Biochemist: The target is phosphoglycolate phosphatase from Desulfoplanes formicivorans, an enzyme that removes phosphate from 2-phosphoglycolate. The binder is a nanobody of 115 residues, and both chains are numbered sequentially.
Target sequence: MRGIIFDCDGVLFDSKEVNRRYYNALRCALGLPELSLAELEYAHMQTVSRALERIIPRDRMQEVHEVRKELSYKDYIPYLKPAEGLYALLDTLRSRGVRMAVNTNRLDTMEVILERFDLSMYFFPVITSARVVFPKPHPEGIHAILRAWKLGREEVRYIGDSKVDEITAIRAGVRFWAYGNEKLMAHRHIADFWTLKNELVREMA
Starting nanobody: QVQLQESGGGLVQAGGSLRLSCAASGSILSADSLTWYRQAPGKQREWVATMRIFEGTAYASSVEGRFTLSRDNAKNTVYLQMNSLKPEDTAVYYCNLMYDMDNYWGQGTQVTVSS

The two are predicted to dock like this:
Amino acid sequence: MRGIIFDCDGVLFDSKEVNRRYYNALRCALGLPELSLAELEYAHMQTVSRALERIIPRDRMQEVHEVRKELSYKDYIPYLKPAEGLYALLDTLRSRGVRMAVNTNRLDTMEVILERFDLSMYFFPVITSARVVFPKPHPEGIHAILRAWKLGREEVRYIGDSKVDEITAIRAGVRFWAYGNEKLMAHRHIADFWTLKNELVREMA
Amino acid sequence: QVQLQESGGGLVQAGGSLRLSCAASGSILSADSLTWYRQAPGKQREWVATMRIFEGTAYASSVEGRFTLSRDNAKNTVYLQMNSLKPEDTAVYYCNLMYDMDNYWGQGTQVTVSS
Repeated sequence: MRGIIFDCDGVLFDSKEVNRRYYNALRCALGLPELSLAELEYAHMQTVSRALERIIPRDRMQEVHEVRKELSYKDYIPYLKPAEGLYALLDTLRSRGVRMAVNTNRLDTMEVILERFDLSMYFFPVITSARVVFPKPHPEGIHAILRAWKLGREEVRYIGDSKVDEITAIRAGVRFWAYGNEKLMAHRHIADFWTLKNELVREMA
Repeated sequence: QVQLQESGGGLVQAGGSLRLSCAASGSILSADSLTWYRQAPGKQREWVATMRIFEGTAYASSVEGRFTLSRDNAKNTVYLQMNSLKPEDTAVYYCNLMYDMDNYWGQGTQVTVSS
């Protein structure tokens, strides 16, 4: 193993508080009650399109577009929380010469987030949906990372928390490690990065 | 099953403007992304601009400041306003809509920029 590719949301960061605040801001602006815990859990694990289908009445979706103009996603970035043990894992991987990249469907906010949390130095390349023709679940982002690293698919692992990531890894032929989601089909399940770091140190010893 | 149809292409002199339209057969309101791509003869398809539902809009560096992506939700239509056109903008322009994990493509509209 010579490289690890990371998804951002639900992997590098716990985004549950951001999602809770953002989706509830939308619902509040429409005069709807806040989401239940079950609804939040569903929305957290889905694409934005699927989440909106569940949490916004179909005949009010146009109102969401207008409300969104008054909301700035960048105001919610401070509520992102780095995953437990993330920095320790990244420092360990870097010290061992393991290459690290990001593959995300985010646009230009990805670089802002990495800078804000002092993560920019760990990752090259950082593939956003602005850097590919086909975002996830298409494997183009992974292929671009493999080309940049000059590594084969067998030398690399992909860490993700969603079905989008699982499908992306399958299509690229890269081994998938599932973070915090036992429902996914993966070669490894990661509970937290402290545990993963300790396991990888033993495996690379 | 969303169907997309591009229109508004044509022949224009360098420095001119065109407005491309992408009409969808279904709602675009909850689409995860709305994207324009282009493909010049003998070249790979190239990303031009994307609008994501919450993150906003991003442009390829080659078109930034000249092209503007917008939409009309009532008409289920996405627009690409292309200003200060250059001969290197000559291509077939394709609209793409991503809903959940599905991608929908139009058939393309030709843009030709003469010097």
How does the starting design sit?

Structural biologist: In the model, all three of its binding loops (CDRs) touch the target. In CDR1, the binder's Leu29 lies against the target's Met61 and Gln62, and Asp32 hydrogen-bonds around Val48 and Ser49. In CDR2, Phe54 meets the target's Tyr22, Tyr23 and Val48, while Glu55 reaches Arg106, Leu107 and Thr109. In CDR3, Tyr99 contacts Ser49 and Glu53, Asp100 forms a salt bridge with Arg50, and Met101 rests on Pro137 and Val164. Structures and verdicts here are both calculated, not measured, so real binding remains unknown.

Biochemist: The first step combines p.Phe54Ala in CDR2 with p.Met101Tyr in CDR3. How does it fare?

Structural biologist: The pair is predicted to destabilize the complex, so the starting design remains the incumbent. Phe54 covers the target's Tyr22, Tyr23 and Val48, and Met101 touches Pro137, Lys163, Val164 and Ile167. The variant's own contacts can't be modelled reliably. Ala is probably too small to replace Phe's nonpolar surface, but the step doesn't separate the two mutations.

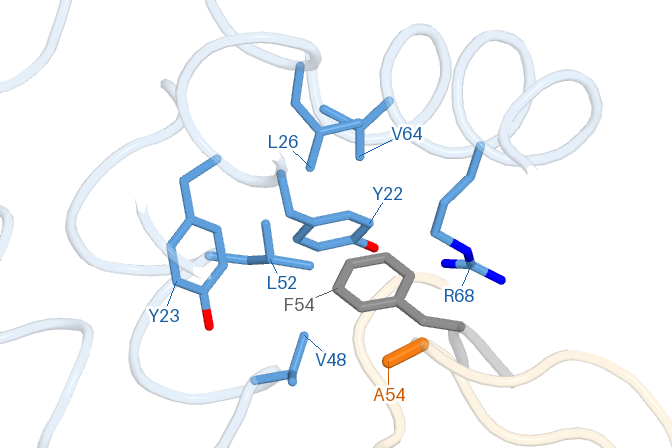
p.Phe54Ala in close-up, with the old side chain gray, the new one orange and target residues, including Tyr22, Val48 and Leu52, blue. These views use one predicted model apiece and draw its polar contacts as dashes; a bond that most other predictions lack is treated as absent in the text.

Biochemist: Now p.Phe54Tyr with its CDR2 neighbor, p.Glu55Asp, again on the starting design?

Structural biologist: This double mutant is a poorer predicted binder than the incumbent, which stays. Glu55 packs on the target's Arg106 and hydrogen-bonds to Thr109 and the backbone of Leu107; Phe54 has the aromatic contacts already described. No trustworthy new contacts are available for either position. Asp keeps the negative charge but is shorter, so it may lose some of Glu55's reach. Tyr54 could also contribute to the loss.

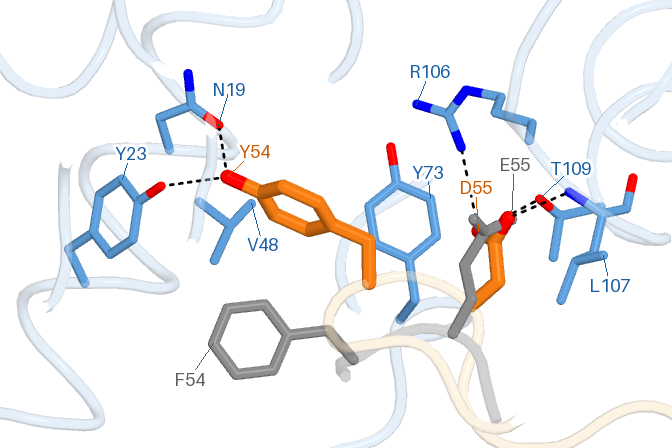
p.Phe54Tyr and p.Glu55Asp near the target's Tyr23, Val48, Tyr73, Arg106 and Thr109.

Biochemist: What about p.Glu55Arg in CDR2 together with p.Met101Tyr in CDR3?

Structural biologist: It comes out behind in the prediction, and the starting design is still the incumbent. The old Glu55 sits by the target's Arg106, so Arg55 would plausibly set positive charge against positive charge. Met101 gives up its place beside Pro137 and Val164, but how Tyr101 settles here is unclear. Again, the blame can't be divided with certainty.

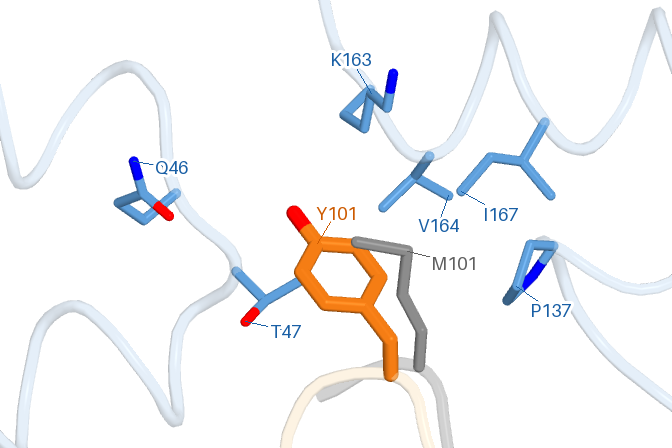
p.Met101Tyr laid onto the earlier design's pose, with the target's Thr47, Pro137, Lys163 and Val164.

Biochemist: The next step joins p.Ser30Asn in CDR1 to p.Met101Tyr. What is the verdict?

Structural biologist: This combination is predicted to stabilize the complex and becomes the new incumbent. Ser30 only grazed the target's Ser49; Asn30 hydrogen-bonds to that residue's backbone and also packs on Met61. Tyr101 exchanges Met101's contacts for Thr47 and Pro137. Elsewhere, the binder's Arg71 loses its contacts with His65, and Asp100 loses a backbone hydrogen bond to Ser49. Asn's polar amide probably helps at position 30, though the gain belongs to the pair.

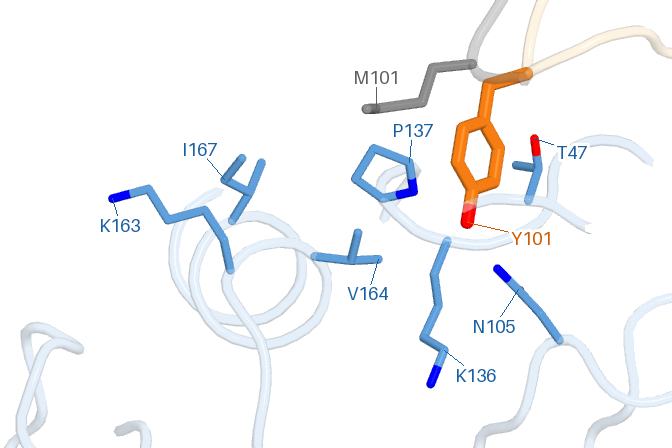
p.Met101Tyr beside the target's Thr47, Lys136, Pro137 and Val164.

Biochemist: On that incumbent, p.Asp32Tyr in CDR1 comes with p.Asp100Tyr in CDR3. What happens?

Structural biologist: The double mutation is predicted to be strongly harmful, and the incumbent holds. Asp32 hydrogen-bonds to the target's Ser49, both side chain and backbone. Asp100 hydrogen-bonds to Thr47 and pairs its negative charge with Arg50's positive one. Neither Tyr has a dependable modelled position. Tyr is neutral, so losing the salt bridge at position 100 is a likely part of the cost.

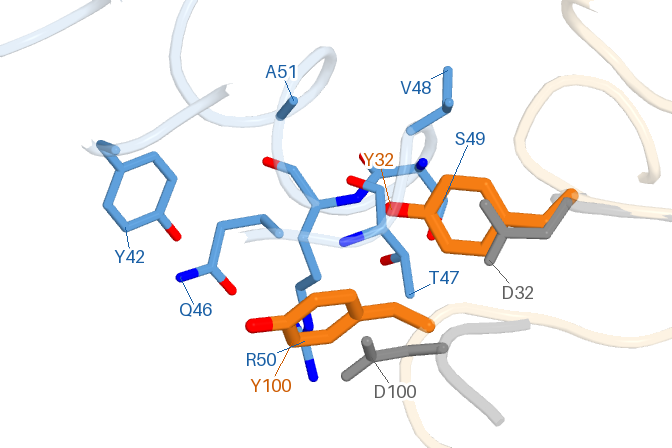
p.Asp100Tyr and p.Asp32Tyr laid onto the earlier design's pose, with the target's Thr47, Val48, Ser49 and Arg50.

Biochemist: And p.Asn30Met in CDR1 with p.Asp100Ser in CDR3?

Structural biologist: Together they are predicted to bind much worse, so nothing carries forward. Asn30 had held the backbone of the target's Ser49 and packed on Met61; Asp100 had bridged to Arg50. The model gives no firm replacement contacts. A nonpolar Met side chain can't make Asn30's hydrogen bond, and Ser can't supply Asp100's charge. Either loss could matter.

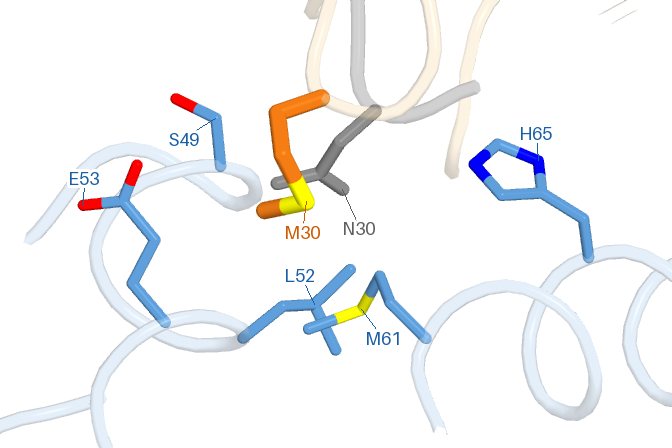
p.Asn30Met near the target's Ser49, Glu53, Met61 and His65.

Biochemist: Position 30 changes again, as p.Asn30Asp, now with p.Tyr99Leu in CDR3. Better or worse?

Structural biologist: Far worse in the prediction; the incumbent stands. Tyr99 packs on the target's Ser49 and Glu53 and hydrogen-bonds to Glu53, which a Leu side chain can't do. Asp30 is close to Asn in size but brings a negative charge in place of a neutral amide. With the new arrangement uncertain, the lost Tyr99 hydrogen bond is only one plausible reason.

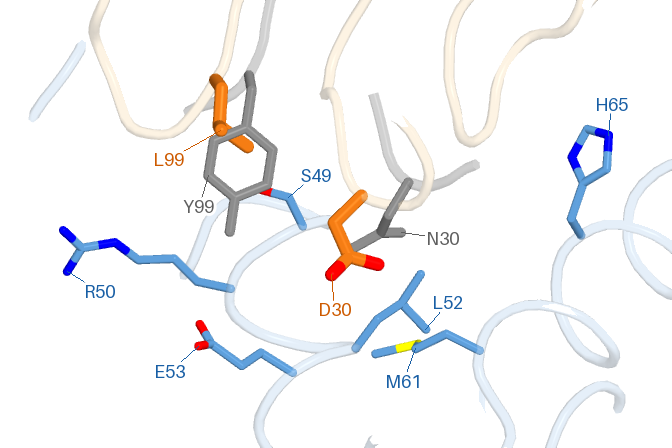
p.Asn30Asp and p.Tyr99Leu around the target's Ser49, Arg50, Glu53 and Met61.

Biochemist: Next, p.Glu55Tyr in CDR2 and p.Tyr101Gln in CDR3?

Structural biologist: The pair is predicted to strongly destabilize the complex, leaving the incumbent in place. Glu55 now forms a salt bridge with the target's Arg106 as well as hydrogen bonds to Thr109 and the backbone of Leu107. Tyr101 lies against Thr47 and Pro137. Where the new side chains end up is not clear. Tyr55 has no negative charge for Arg106, which probably hurts, but Gln101 may share the blame.

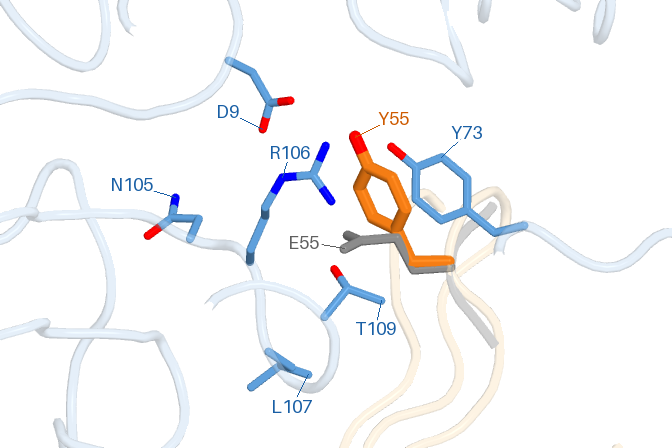
p.Glu55Tyr near the target's Tyr73, Arg106, Leu107 and Thr109.

Biochemist: Two CDR2 mutations follow: p.Ile53Leu and p.Gly56Phe. What do they do?

Structural biologist: They are predicted to be severely harmful as a pair, and the incumbent is unchanged. Ile53 packs on the target's Val48, Leu52, His65 and Arg68, and its backbone hydrogen-bonds to Arg68. Gly56 makes only slight contact with Leu107. The variant's pose is too uncertain to compare. Phe is much larger than Gly and may not fit at position 56; the gentler Ile-to-Leu change can't be judged separately.

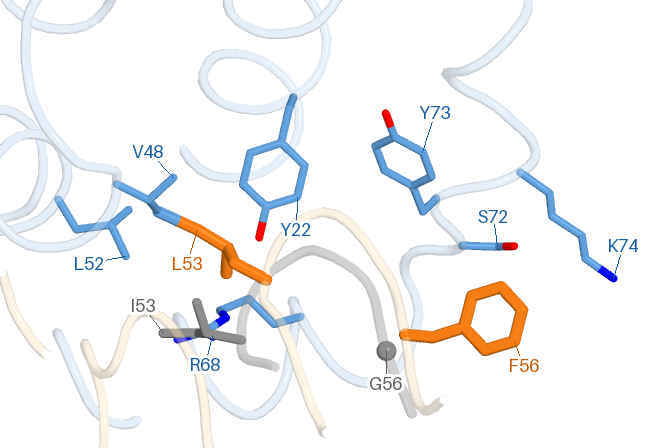
p.Ile53Leu and p.Gly56Phe with the target's Tyr22, Val48, Leu52, Arg68 and Tyr73.

Biochemist: Then p.Ala31Val in CDR1 with p.Arg52Gln in CDR2?

Structural biologist: This one is a far better predicted binder and takes over as the incumbent. The direct changes are modest: Val31 just reaches the target's Ser49, where Ala31 had no lasting contact, and Gln52 packs on Leu107 as Arg52 did. Elsewhere, Phe54 gains Tyr23 and Tyr99 gains a hydrogen bond to Arg50, while Ile53 loses His65. These contacts don't fully explain so large a gain, nor show which mutation drives it.

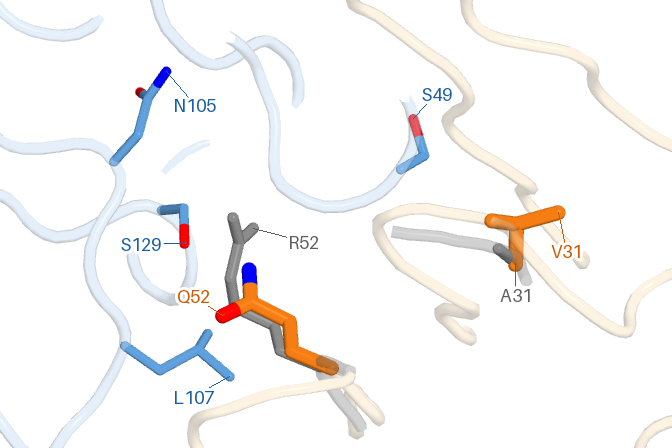
p.Arg52Gln and p.Ala31Val near the target's Ser49, Asn105 and Leu107.

Biochemist: On the new incumbent, CDR3 takes p.Asp100Glu and p.Tyr101Ser. How do they compare?

Structural biologist: They fall far behind in the prediction, so neither is kept. Glu100 retains the salt bridge to the target's Arg50 but loses the hydrogen bond to Thr47, and its negative charge comes close to Glu53's. Ser101 barely meets Pro137 and Val164 and loses Thr47. Contacts made by the binder's Leu29, Asp32 and Phe54 also weaken, while Arg71 regains His65. Repulsion between the two Glu residues may contribute.

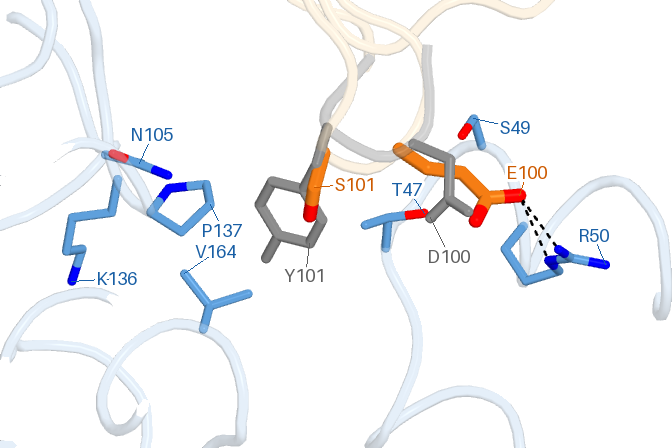
p.Asp100Glu and p.Tyr101Ser beside the target's Thr47, Arg50, Pro137 and Val164.

Biochemist: What of p.Phe54Ser in CDR2 with p.Asp100Leu in CDR3?

Structural biologist: The complex is predicted to be greatly destabilized, and the incumbent remains. Phe54 touches the target's Tyr22, Tyr23, Val48 and Tyr73; Asp100 binds Thr47 and Arg50. The replacements have no well-defined contacts. Small, polar Ser is a poor match for that largely nonpolar patch, and Leu100 has no charge to offer Arg50. Both probably matter, but their shares are unknown.

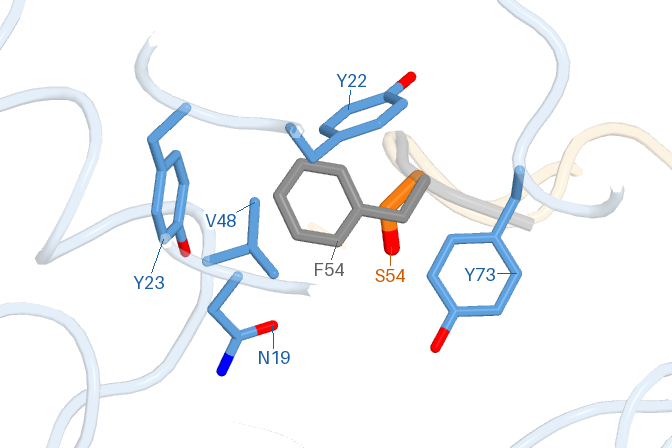
p.Phe54Ser laid onto the earlier design's pose, with the target's Tyr22, Tyr23, Val48 and Tyr73.

Biochemist: And p.Leu29Tyr in CDR1 with p.Phe54His in CDR2?

Structural biologist: The incumbent survives, because this variant is predicted to bind worse. Tyr29 keeps the target's Gln62 but loses Met61 and His65, and its backbone hydrogen bond moves from His65 to Arg68. His54 keeps Tyr22, Val48 and Tyr73 but loses Tyr23. New contacts from the binder's Ile53, Glu55 and Arg71 don't rescue the prediction. The more polar His may suit the patch less well than Phe.

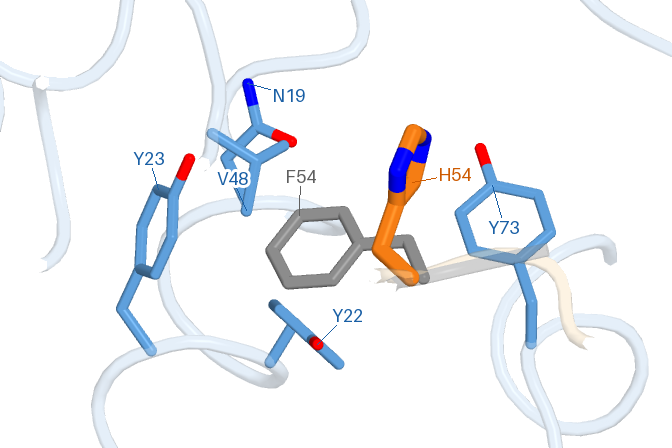
p.Phe54His among the target's Tyr22, Tyr23, Val48 and Tyr73.

Biochemist: Next come p.Asp32Thr in CDR1 and p.Ala58Leu at the edge of CDR2. What is their effect?

Structural biologist: Their combined effect is predicted to be very harmful, so the incumbent stays. Asp32 hydrogen-bonds to the target's Ser49 and to the backbone of Val48 and Ser49; Ala58 rests on Asp108. No clear picture emerges of the mutated contacts. Thr lacks Asp's negative charge and may be a weaker hydrogen-bonding partner there, but the bulkier Leu58 could also be at fault.

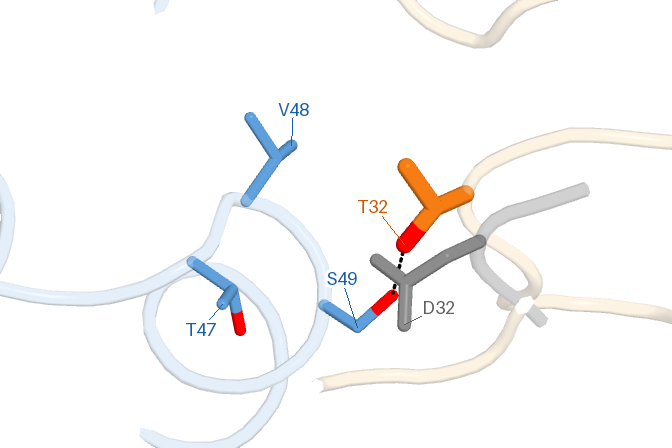
p.Asp32Thr near the target's Thr47, Val48 and Ser49.

Biochemist: CDR2 then changes twice, with p.Phe54Ile and p.Ala58Pro. Where does that land?

Structural biologist: It comes out ahead in the prediction and becomes the incumbent. Ile54 keeps the target's Tyr22, Val48 and Tyr73, giving up only Tyr23. Pro58 touches Leu107 as well as Asp108. Glu55 gains Tyr73 but loses its packing on Arg106 and its hydrogen bond to the backbone of Leu107. Ile presumably works because it stays nonpolar and reasonably bulky, though the credit is shared with Pro58.

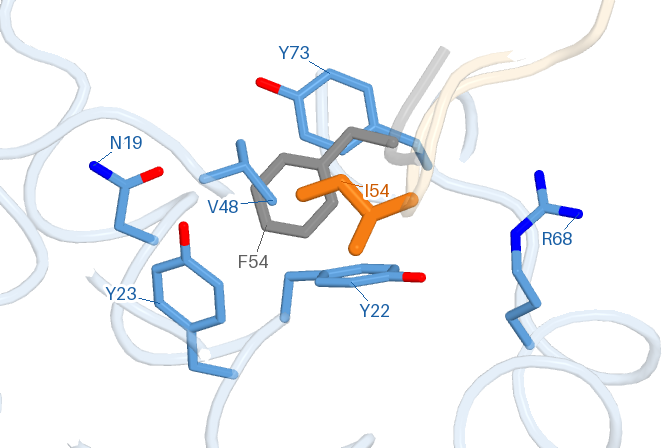
p.Phe54Ile with the target's Tyr22, Tyr23, Val48 and Tyr73.

Biochemist: From there, p.Pro58Asn in CDR2 is paired with p.Tyr101Leu in CDR3. Does the prediction move?

Structural biologist: It moves the wrong way: the pair is a poorer predicted binder, and the incumbent is retained. Asn58 keeps the target's Asp108 but loses Leu107. Leu101 keeps Val164 but loses Thr47 and Pro137, and the binder's Ile53 no longer packs on Val48. Leu's smaller side chain may simply cover less than Tyr's, although Asn58 could be equally responsible.

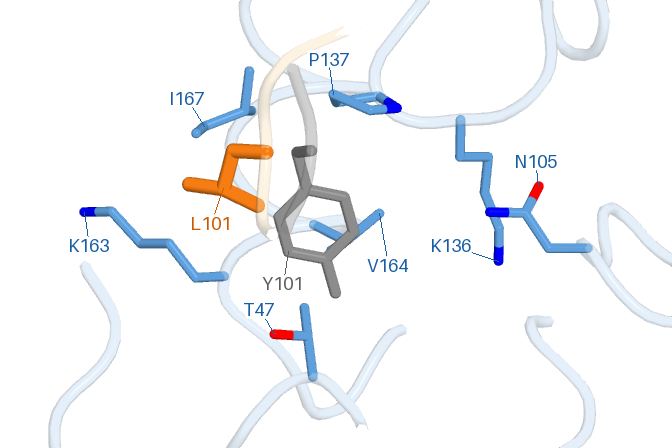
p.Tyr101Leu near the target's Thr47, Pro137, Lys163 and Val164.

Biochemist: Now p.Leu29Tyr returns in CDR1, with p.Asn103Gly in CDR3. What is the result?

Structural biologist: This step is predicted to be harmful, and the incumbent is not replaced. Tyr29 keeps the target's Gln62 but loses Met61 and the backbone hydrogen bond to His65. Gly103 drops a slight touch on Pro135. The binder's Arg71 also comes near the target's Arg68, placing two positive charges close together, which may add to the cost.

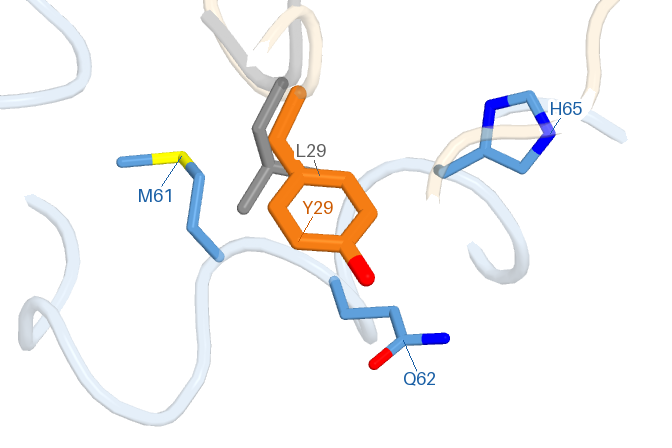
p.Leu29Tyr beside the target's Met61, Gln62 and His65.

Biochemist: Which design is the overall best, then?

Structural biologist: The best is the one that gained p.Phe54Ile and p.Ala58Pro, on top of p.Ser30Asn, p.Ala31Val, p.Arg52Gln and p.Met101Tyr. It is predicted to bind far better than the starting design.
Final nanobody: QVQLQESGGGLVQAGGSLRLSCAASGSILNVDSLTWYRQAPGKQREWVATMQIIEGTPYASSVEGRFTLSRDNAKNTVYLQMNSLKPEDTAVYYCNLMYDYDNYWGQGTQVTVSS

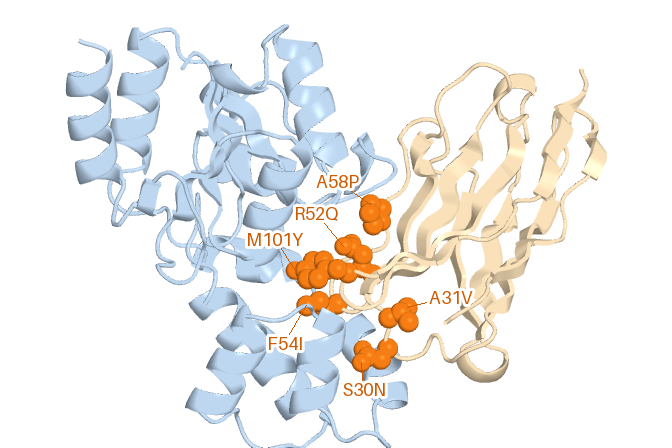
The whole final complex, with the target pale blue, the binder pale orange and the side chains that differ from the start as orange spheres.

Biochemist: So what does this target want from a binder?

Structural biologist: The predictions favor matching its charges and its nonpolar patches separately. The clearest case is the binder's Asp100, which faces the target's Arg50 and Thr47: Tyr, Ser, Glu and Leu all appear in strongly losing pairs, so both the charge and Asp's short length seem to matter. Glu55 suits Arg106 and Thr109, and Asp, Arg and Tyr all fare worse there. Asp32 is favored beside Ser49 over Tyr or Thr.

At position 54, against Tyr22, Val48 and Tyr73, the predictions favor a sizable nonpolar side chain. Ile is in the best design and Phe served before it, while Ala, Ser, His and Tyr sit in losing pairs. Leu29 is preferred to Tyr near Met61. Asn30 is favored for reaching Ser49's backbone, with Met and Asp best avoided. Tyr99 and Tyr101 look worth keeping, as does Pro58 against Leu107.

Every step changed two residues, so these are leanings rather than isolated effects. That caution is strongest for Val31 and Gln52, whose large shared gain the contacts don't explain, and for Ile53 and Gly56, which were changed only together.